The target was a bacterial nucleotide kinase with this sequence: MKNLVVIGGPKGVGKSAVCRELLSRIDKAVWLDGDWCWLMHPWQVTNETQAMVERNIIVLLRNYLACSAYETIIFDWVLHSELIVRTILSGLQDLECRLTRVSLVCTPEELRARLIADARPPSALDEGVLRLPLYQALDAPCLDTTGLTVSQVVDRVQEMIRTGSKHS

The starting design was a minibinder of 67 residues: SEALREMIAILREAIENPSPDAKEIFLAVARQYEDTPFEDTPENRALMKEVLQLLAEVLSMVDYRSQ

Here is the predicted structure of the unmutated complex.
């Protein structure tokens, strides 16, 4: 039974760094960042492009779950809403896998500092910080990354994978 | 609890009648949510969860990949 690891969290919290290190530690793993499906020019957000991106994410995850080369599929995206998560997972419901969900969070002060370090404009700081509470309402555990190194966060995620709930 | 119910009503209206103001509504209600103290009761915990779920839905209506 394959592992599907779904990592949510606000922009700036460190999802990419965590996923990159997690990938390096797990044999037969593959990583999809939902934002890669938005790499287009010009960048255009419409009902059509949103639906296309969601379909493409689902198709990629289905292909990874079907490929015998991979045993662990890592998927990360902002995932601030159960509706977004439910849409993705419903496209996979006919495939058997062990699901581990976690949202990476931190204090508002630390997120603001990380966004400043990423050279985000001042207008994006308040918007980013105001999204943090949304993760409290999800059916996924939150992992508080405040004061943790990337390596320490990955240790915690790997423990969740070893002890995570099984659903197909 | 009165403030939480008002937030819910505002957010439900924004979802049912989409408008170009949805981003401003999200920011205003999210800020009010963070600035308002609530007594820790089972009723308030349920209302707070509903506010956060509705905020997430309004954000999805205006989400262009946040910066």
């Amino acid at each position: 039974m394959k592992n599907l690891v779904v990592i949510g969290g606000p922009k700036g919290v460190g999802k990419s760094a965590v996923c990159r290190e997690l990938l390096s530690r797990i044999d037969k793993a593959v990583w999809l960042d939902g934002d890669w499906c938005w790499l287009m020019h010009p960048w255009q957000v419409t009902n059509e492009t949103q639906a296309m991106v969601e379909r493409n994410i689902i198709v990629l995850l289905r292909n990874y779950l079907a490929c015998s080369a991979y045993e662990t599929i890592i998927f990360d995206w902002v995932l601030h809403s159960e509706l977004i998560v439910r849409t993705i997972l419903s496209g996979l419901q006919d495939l058997e896998c062990r699901l581990t969900r976690v949202s990476l969070v931190c204090t508002p002060e630390e997120l603001r500092a990380r966004l400043i370090a990423d050279a985000r404009p001042p207008s994006a700081l308040d918007e980013g910080v105001l999204r943090l509470p949304l993760y409290q309402a999800l059916d996924a555990p939150c992992l508080d990354t405040t004061g943790l190194t990337v390596s320490q966060v990955v240790d915690r995620v790997q423990e969740m994978i070893r002890t995570g709930s099984k659903h197909s | 609890s009165e403030a939480l119910r008002e937030m819910i009503a505002i957010l439900r209206e924004a979802i049912e009648n989409p408008s170009p103001d949805a981003k401003e509504i999200f920011l205003a209600v999210a800020r009010q949510y963070e600035d308002t103290p609530f007594e820790d009761t089972p009723e308030n915990r349920a209302l707070m969860k509903e506010v956060l779920q509705l905020l997430a839905e309004v954000l999805s209506m205006v989400d262009y990949r946040s910066q």

The site lay mainly along a helical stretch of the kinase, from Glu127 to Ala137. The binder's second helix faced target Glu127, Leu130 and Pro133, and its third helix ran across target Pro133, Leu134, Ala137, Arg131, His80 and Ser81. The binder's C-terminal tail reached target Trp38, Trp43 and Val45. All structures and binding outcomes described here were predicted from modeled complexes, and none was measured.

## Variant 1: Tyr64Leu

Tyr64Leu was predicted to impair binding relative to the starting design. Tyr64, in the binder's tail, had rested against target Trp43 and Val45, but with leucine the binder could not be placed with confidence. Leucine is hydrophobic too, so the loss suggests a need for tyrosine's broad ring or its hydroxyl group.

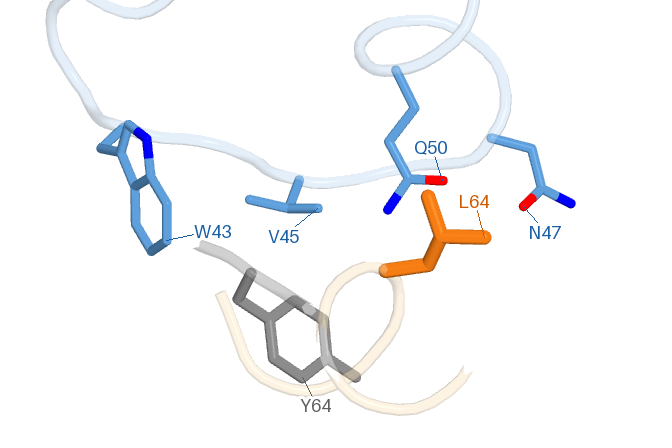
Tyr64Leu is overlaid on the earlier pose near target Trp43, Val45, Asn47 and Gln50, with the old side chain gray, the new one orange and target residues blue. Dashes in these pictures mark polar contacts in a single prediction; the text follows the consensus of the predictions, so the two can differ.

## Variant 2: Glu34Arg

With Glu34Arg, predicted affinity rose sharply. The glutamate, on the second helix, had lain against target Pro133. Arginine instead formed a salt bridge with target Asp126 and packed against target Leu130. Reversing the charge probably suited this acidic part of the kinase, while arginine's long aliphatic stem could cover the leucine. This variant became the best design so far, and Arg34 was carried forward.

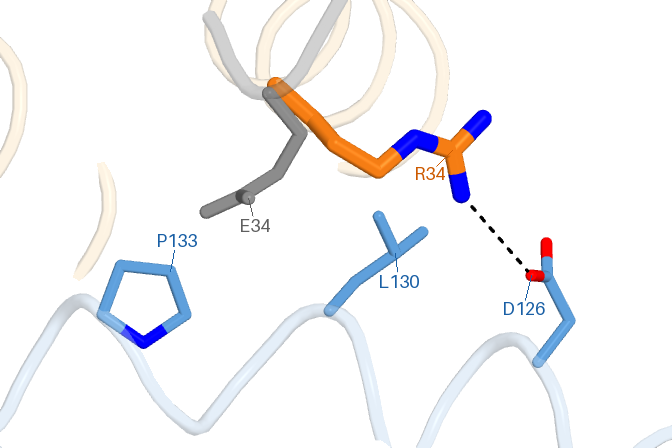
Glu34Arg is shown with target Asp126, Leu130 and Pro133.

## Variant 3: Ala30Lys

Ala30Lys made the design much less likely to bind, by the model. The alanine's methyl group, on the second helix, had sat against target Leu130, and the lysine variant had no reliable pose. A long, charged side chain probably could not fit where the helix approached the target so closely.

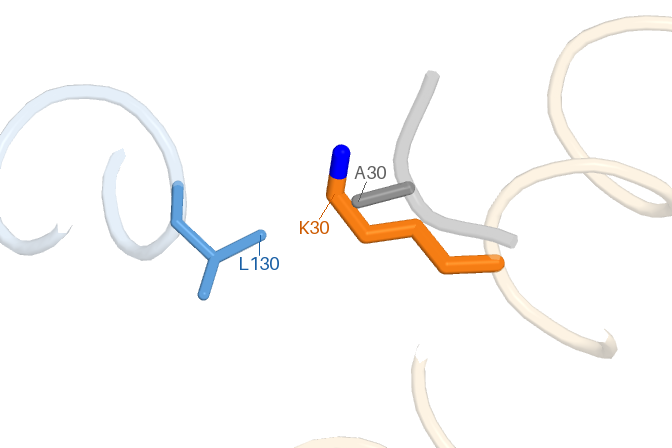
Ala30Lys is shown beside target Leu130.

## Variant 4: Ser66Val

Predicted affinity was essentially unchanged by Ser66Val. In the tail, serine had only grazed target Lys11 and Val78, and valine made no lasting contact. There was apparently little to lose here in this design, and the extra hydrophobic surface found no partner. Serine was retained.

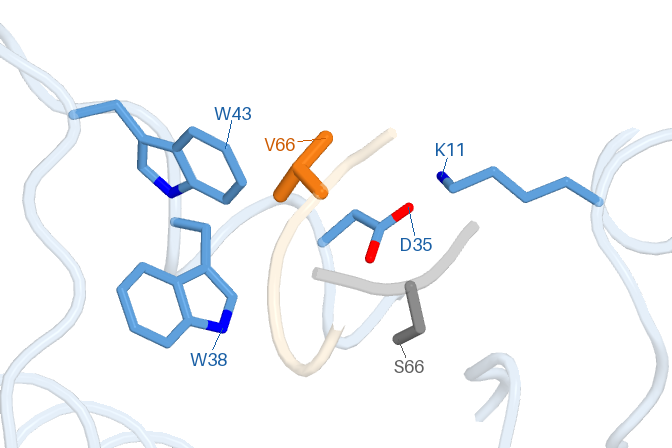
Ser66Val is shown with the earlier binder overlaid on the new pose, near target Lys11, Asp35, Trp38 and Trp43.

## Variant 5: Arg31Tyr

Arg31Tyr caused a steep fall in predicted affinity. In the best design so far, Arg31 on the second helix formed a salt bridge with target Asp126 and lay against target Leu130. Tyrosine still touched both and made a hydrogen bond to the aspartate, but the binder's Arg34 lost its own contacts with the same two residues. A rigid, neutral ring seems to have replaced the charge poorly and disturbed its neighbor one turn along the helix.

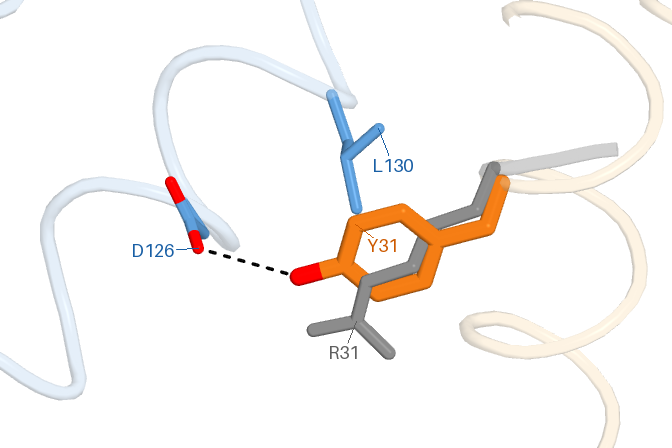
Arg31Tyr is shown with target Asp126 and Leu130.

## Variant 6: Leu59Phe

The model rated Leu59Phe less likely to bind. At this position on the third helix, phenylalanine packed against target His80 and Arg131, just as leucine had. On the second helix, however, both Arg31 and Arg34 lost their salt bridges to target Asp126. The larger ring may have shifted the whole binder, weakening contacts some distance from the substitution.

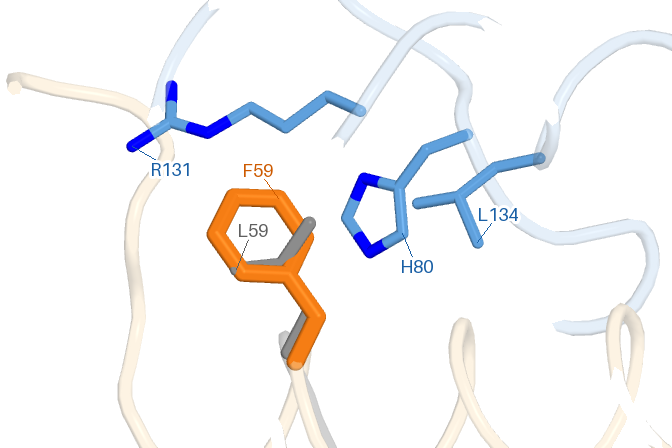
Leu59Phe is shown with target His80, Arg131 and Leu134.

## Variant 7: Leu52Ser

Leu52Ser was predicted to impair binding severely. Leu52, on the third helix, had covered target Pro133 and Ala137, and with serine the model settled on no convincing complex. Those two target side chains are nonpolar, and a small hydroxyl-bearing residue probably left them poorly covered.

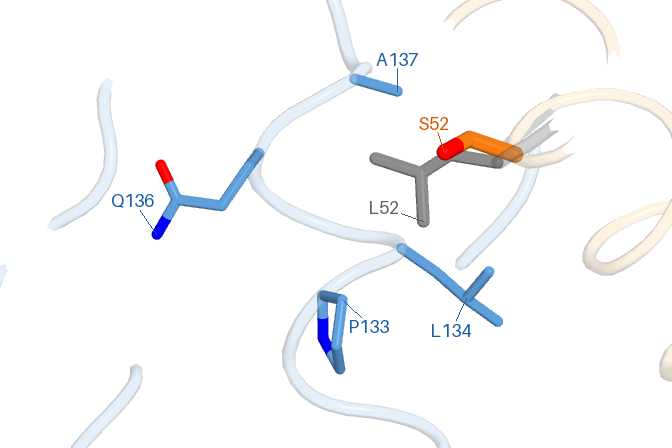
Leu52Ser is shown with target Pro133, Leu134, Gln136 and Ala137.

## Variant 8: Lys49Trp

Predicted affinity dropped greatly with Lys49Trp. The lysine, earlier in the third helix, had leaned on target Ala137, whereas the tryptophan variant could not be positioned reliably. Lysine can offer a slender hydrocarbon stem while keeping its charge in water. The bulky indole may have lacked room, although the loss of charge could also have mattered.

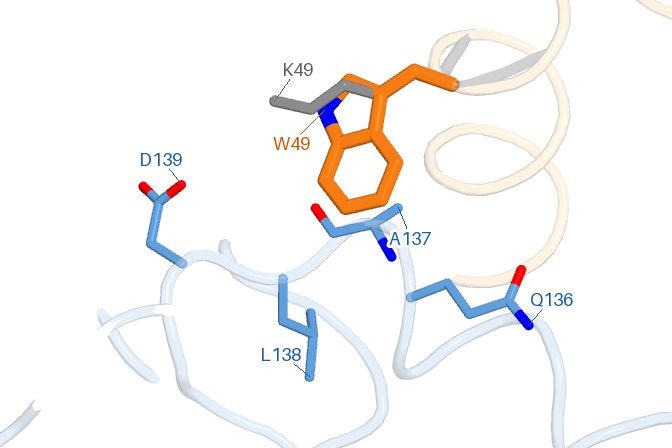
Lys49Trp is overlaid on the earlier pose near target Gln136, Ala137, Leu138 and Asp139.

## Variant 9: Leu27Ala

Leu27Ala lowered predicted affinity. Leucine had reached from the second helix to target Glu127, while alanine only brushed target Leu130. The binder's Arg34 also lost its packing on that leucine, and a new contact between binder Gln67 and target Trp77 did not compensate. Shortening the side chain probably removed support for the helix, since even a glutamate has methylene groups that a leucine can rest on.

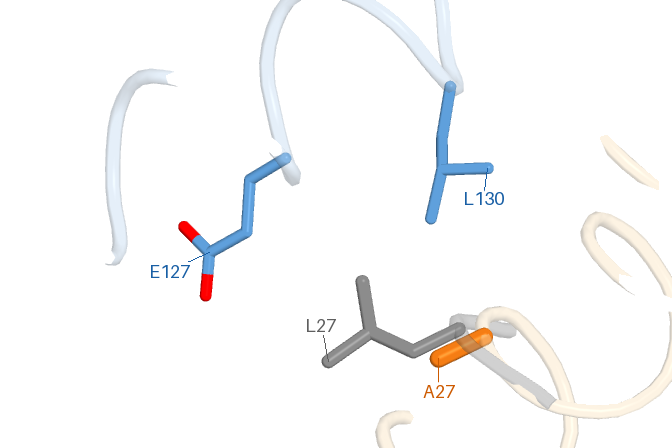
Leu27Ala is shown with target Glu127 and Leu130.

## Variant 10: Arg65Leu

Binding was predicted to weaken with Arg65Leu. The tail arginine had lain against target Trp43, and leucine kept no consistent contact with the kinase. Arginine's reach and flat, charged end suit a tryptophan ring, which may explain why a shorter, more hydrophobic residue could not replace it.

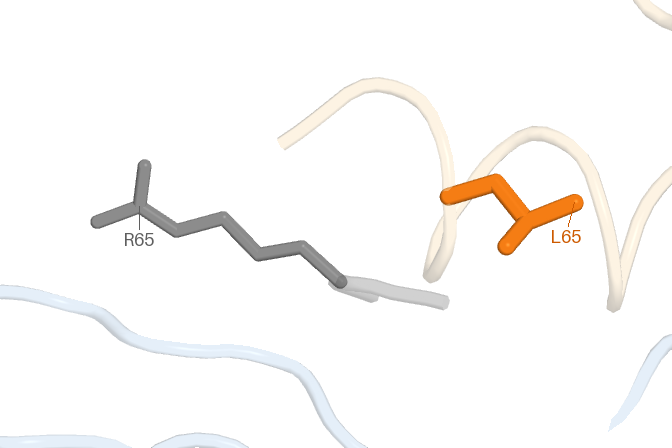
Arg65Leu is shown with the earlier binder overlaid on the new pose and no target residue close enough to be drawn.

## Variant 11: Arg34Tyr

Arg34Tyr left the design far less likely to bind, by the model. Tyrosine spread over target Val129, Leu130 and Pro133, but the arginine's salt bridge to target Asp126 was gone. Broader nonpolar contact did not make up the difference. Together with the earlier result for glutamate, this suggests that the position favored a long, positive side chain.

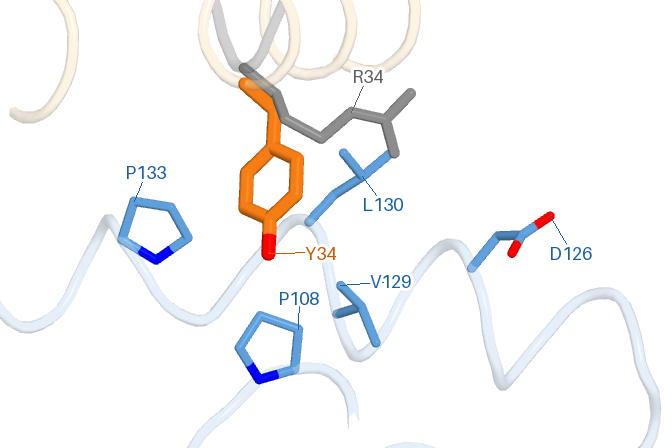
Arg34Tyr is shown with target Asp126, Val129, Leu130 and Pro133.

## Variant 12: Leu55Gln

Leu55Gln made little difference to predicted affinity. Both residues, on the third helix, made only glancing contact with target Leu134. Elsewhere, binder Phe26 gained packing on target Arg131 and Leu134, while Arg34 lost its salt bridge and Ala56 lost contact with target Leu134. These gains and losses may have balanced, and leucine was kept.

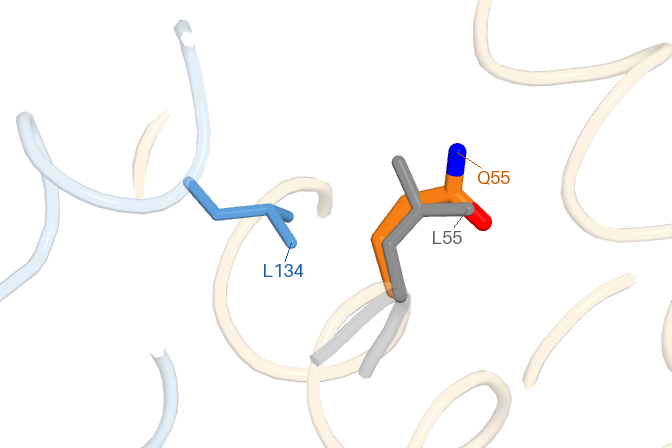
Leu55Gln is shown beside target Leu134.

## Variant 13: Arg31Ile

Predicted affinity fell with Arg31Ile. Isoleucine preserved the packing on target Leu130 but could not pair with target Asp126, and the binder's Arg34 lost its bridge to that aspartate as well. The penalty was smaller than for tyrosine, perhaps because a compact aliphatic group mimicked arginine's stem better than a ring did.

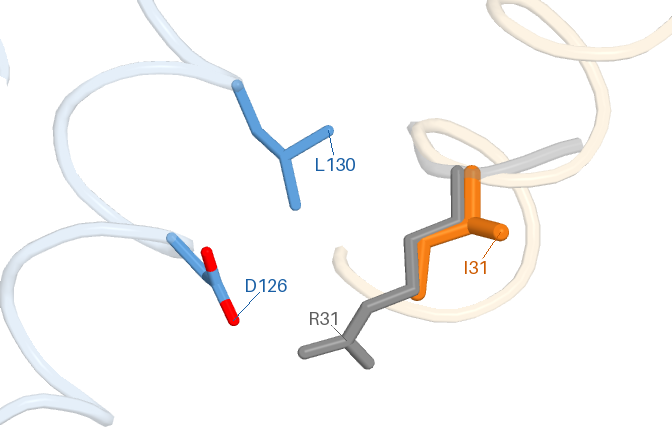
Arg31Ile is shown with target Asp126 and Leu130.

## Variant 14: Leu52Asp

The model predicted a large loss of binding for Leu52Asp. Leucine's contacts with target Pro133 and Ala137 gave way to a complex with no dependable geometry. Aspartate is short and costly to strip of water, and this patch offered it no opposite charge. As with serine, the likely cause was the loss of hydrophobic cover.

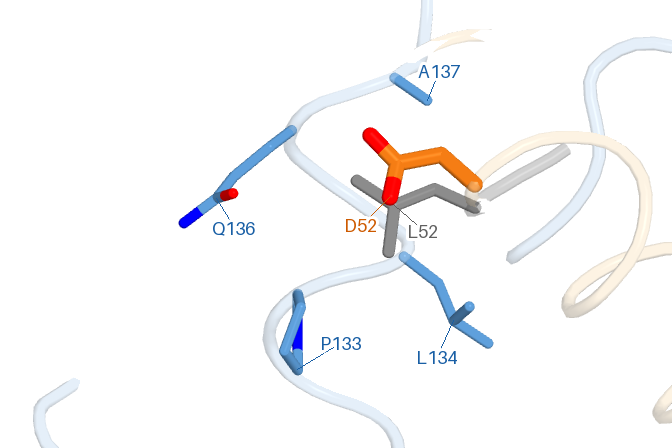
Leu52Asp is overlaid on the earlier pose near target Pro133, Leu134, Gln136 and Ala137.

## Variant 15: Ala56Gly

Ala56Gly was predicted to improve binding. The alanine, on the third helix, had touched target His80, Ser81 and Leu134 and made a backbone hydrogen bond to His80. Glycine kept only the hydrogen bond, so the contacts at this position do not explain the gain. Glycine usually destabilizes a helix, but removing the methyl group may have let this one sit more comfortably against the kinase. The variant, Glu34Arg + Ala56Gly, became the best design so far.

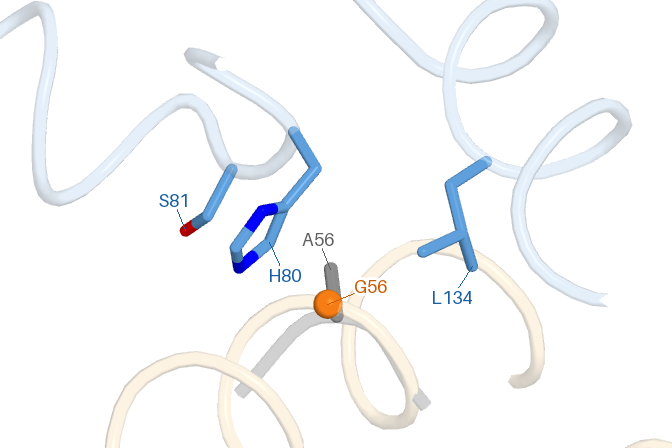
Ala56Gly is shown with target His80, Ser81 and Leu134.

## Variant 16: Arg31Ala

Against this new reference, Arg31Ala lowered predicted affinity sharply. Arg31 now packed on target Leu130 without a steady salt bridge, and alanine scarcely reached that leucine. The arginine's value therefore seems to have included its length as well as its charge, consistent with the milder loss seen earlier for isoleucine.

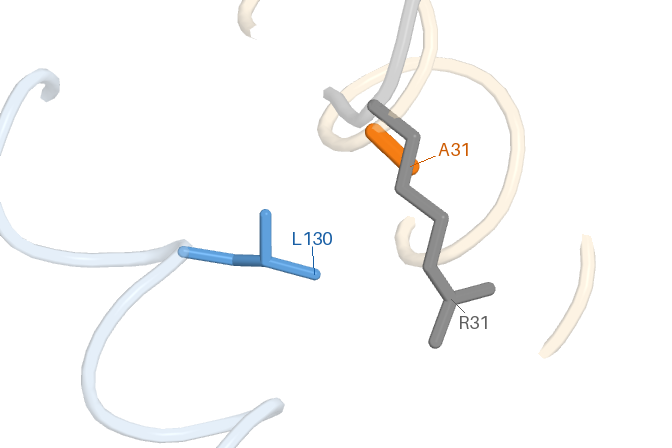
Arg31Ala is shown beside target Leu130.

## Variant 17: Gln67Asn

Gln67Asn left the predicted likelihood of binding about the same. The binder's terminal glutamine had touched target Lys11 and made a hydrogen bond to target Arg120, whereas the shorter asparagine lay against target Trp77 and Val78. The end of the chain was apparently mobile enough to trade one set of contacts for another. Glutamine stayed.

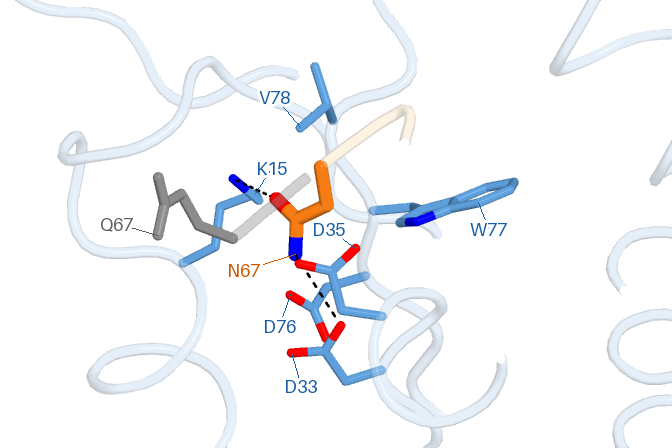
Gln67Asn is shown with the earlier binder overlaid on the new pose, near target Asp35, Trp77 and Val78.

## Variant 18: Leu55Arg

Leu55Arg was predicted to impair binding strongly. In the best design so far, Leu55 packed on target Leu134. Arginine kept that contact and added a hydrogen bond to the backbone of target Leu130, and binder Leu52 also gained contact with target Leu134. These contacts do not account for the loss. Since neutral glutamine had been tolerated in the earlier background, the cost may have come from confining a large, charged group beside nonpolar residues.

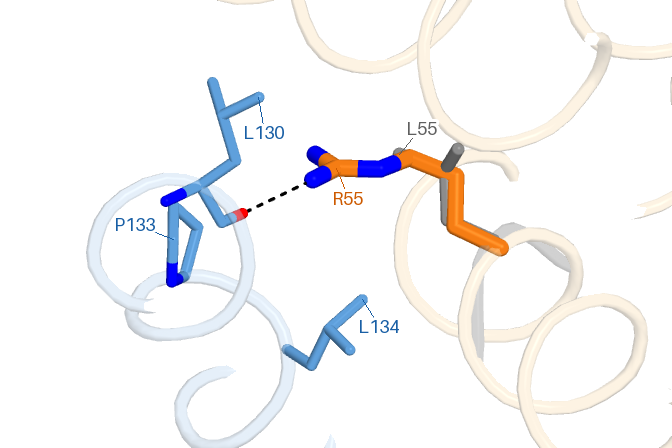
Leu55Arg is shown with target Leu130, Pro133 and Leu134.

## Variant 19: Met61Leu

With Met61Leu, predicted affinity held steady. Neither side chain, near the end of the third helix, made persistent contact with the kinase. The exchange of similar hydrophobic residues probably left the interface undisturbed, and methionine was retained.

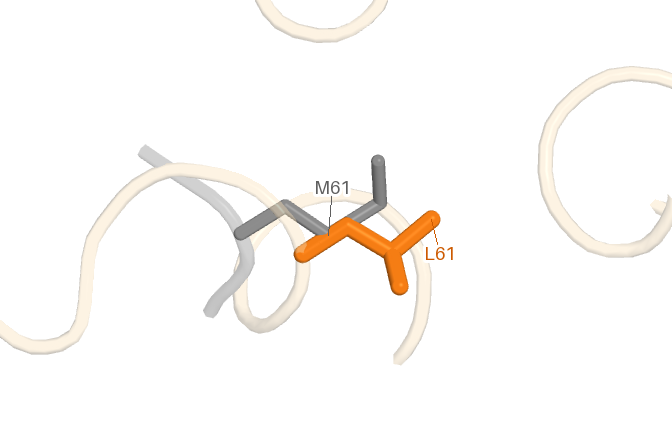
Met61Leu is shown with no target residue close enough to be drawn.

## The final design

The best design overall was Glu34Arg + Ala56Gly: SEALREMIAILREAIENPSPDAKEIFLAVARQYRDTPFEDTPENRALMKEVLQLLGEVLSMVDYRSQ

Its predicted binding was far better than that of the starting design, and its interface was modeled with confidence. The tail, though unchanged in sequence, made different contacts. Binder Tyr64 now lay among target Trp38, Gln50, Trp77 and Ile84 and made a hydrogen bond to target Glu54, while binder Asp63 paired with target Arg131 and binder Ser66 bonded to target Asp35.

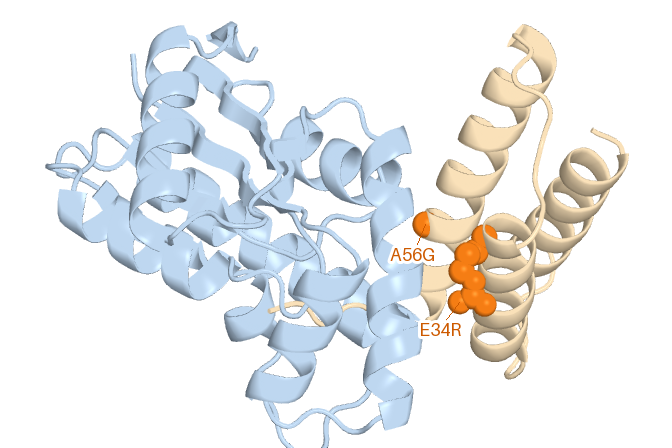
The final complex is shown with the target pale blue, the binder pale orange and the positions changed from the start as orange spheres.

## What the target wants from a binder

On the binder's second helix, the predictions favored small Ala30 against target Leu130, flanked by Leu27 and by arginines at 31 and 34. Positive charge suited this acidic region, although the bridges to target Asp126 were absent from the final model, where both arginines packed on target Leu130. Binder Lys23 paired with target Glu127 but was never varied.

On the third helix, they favored hydrophobic Leu52 over target Pro133 and Ala137, flexible Lys49 beside it, a neutral residue at 55, glycine at 56 next to target His80, and leucine at 59. In the tail, Tyr64 and Arg65 suited the target's tryptophans. Binder positions 61, 66 and 67 each tolerated the one substitution tried.

The predictions disfavored aromatic rings at binder positions 31, 34, 49 and 59, lysine at 30, arginine at 55, short polar residues at 52, alanine at 27 or 31, isoleucine at 31, and leucine at 64 or 65.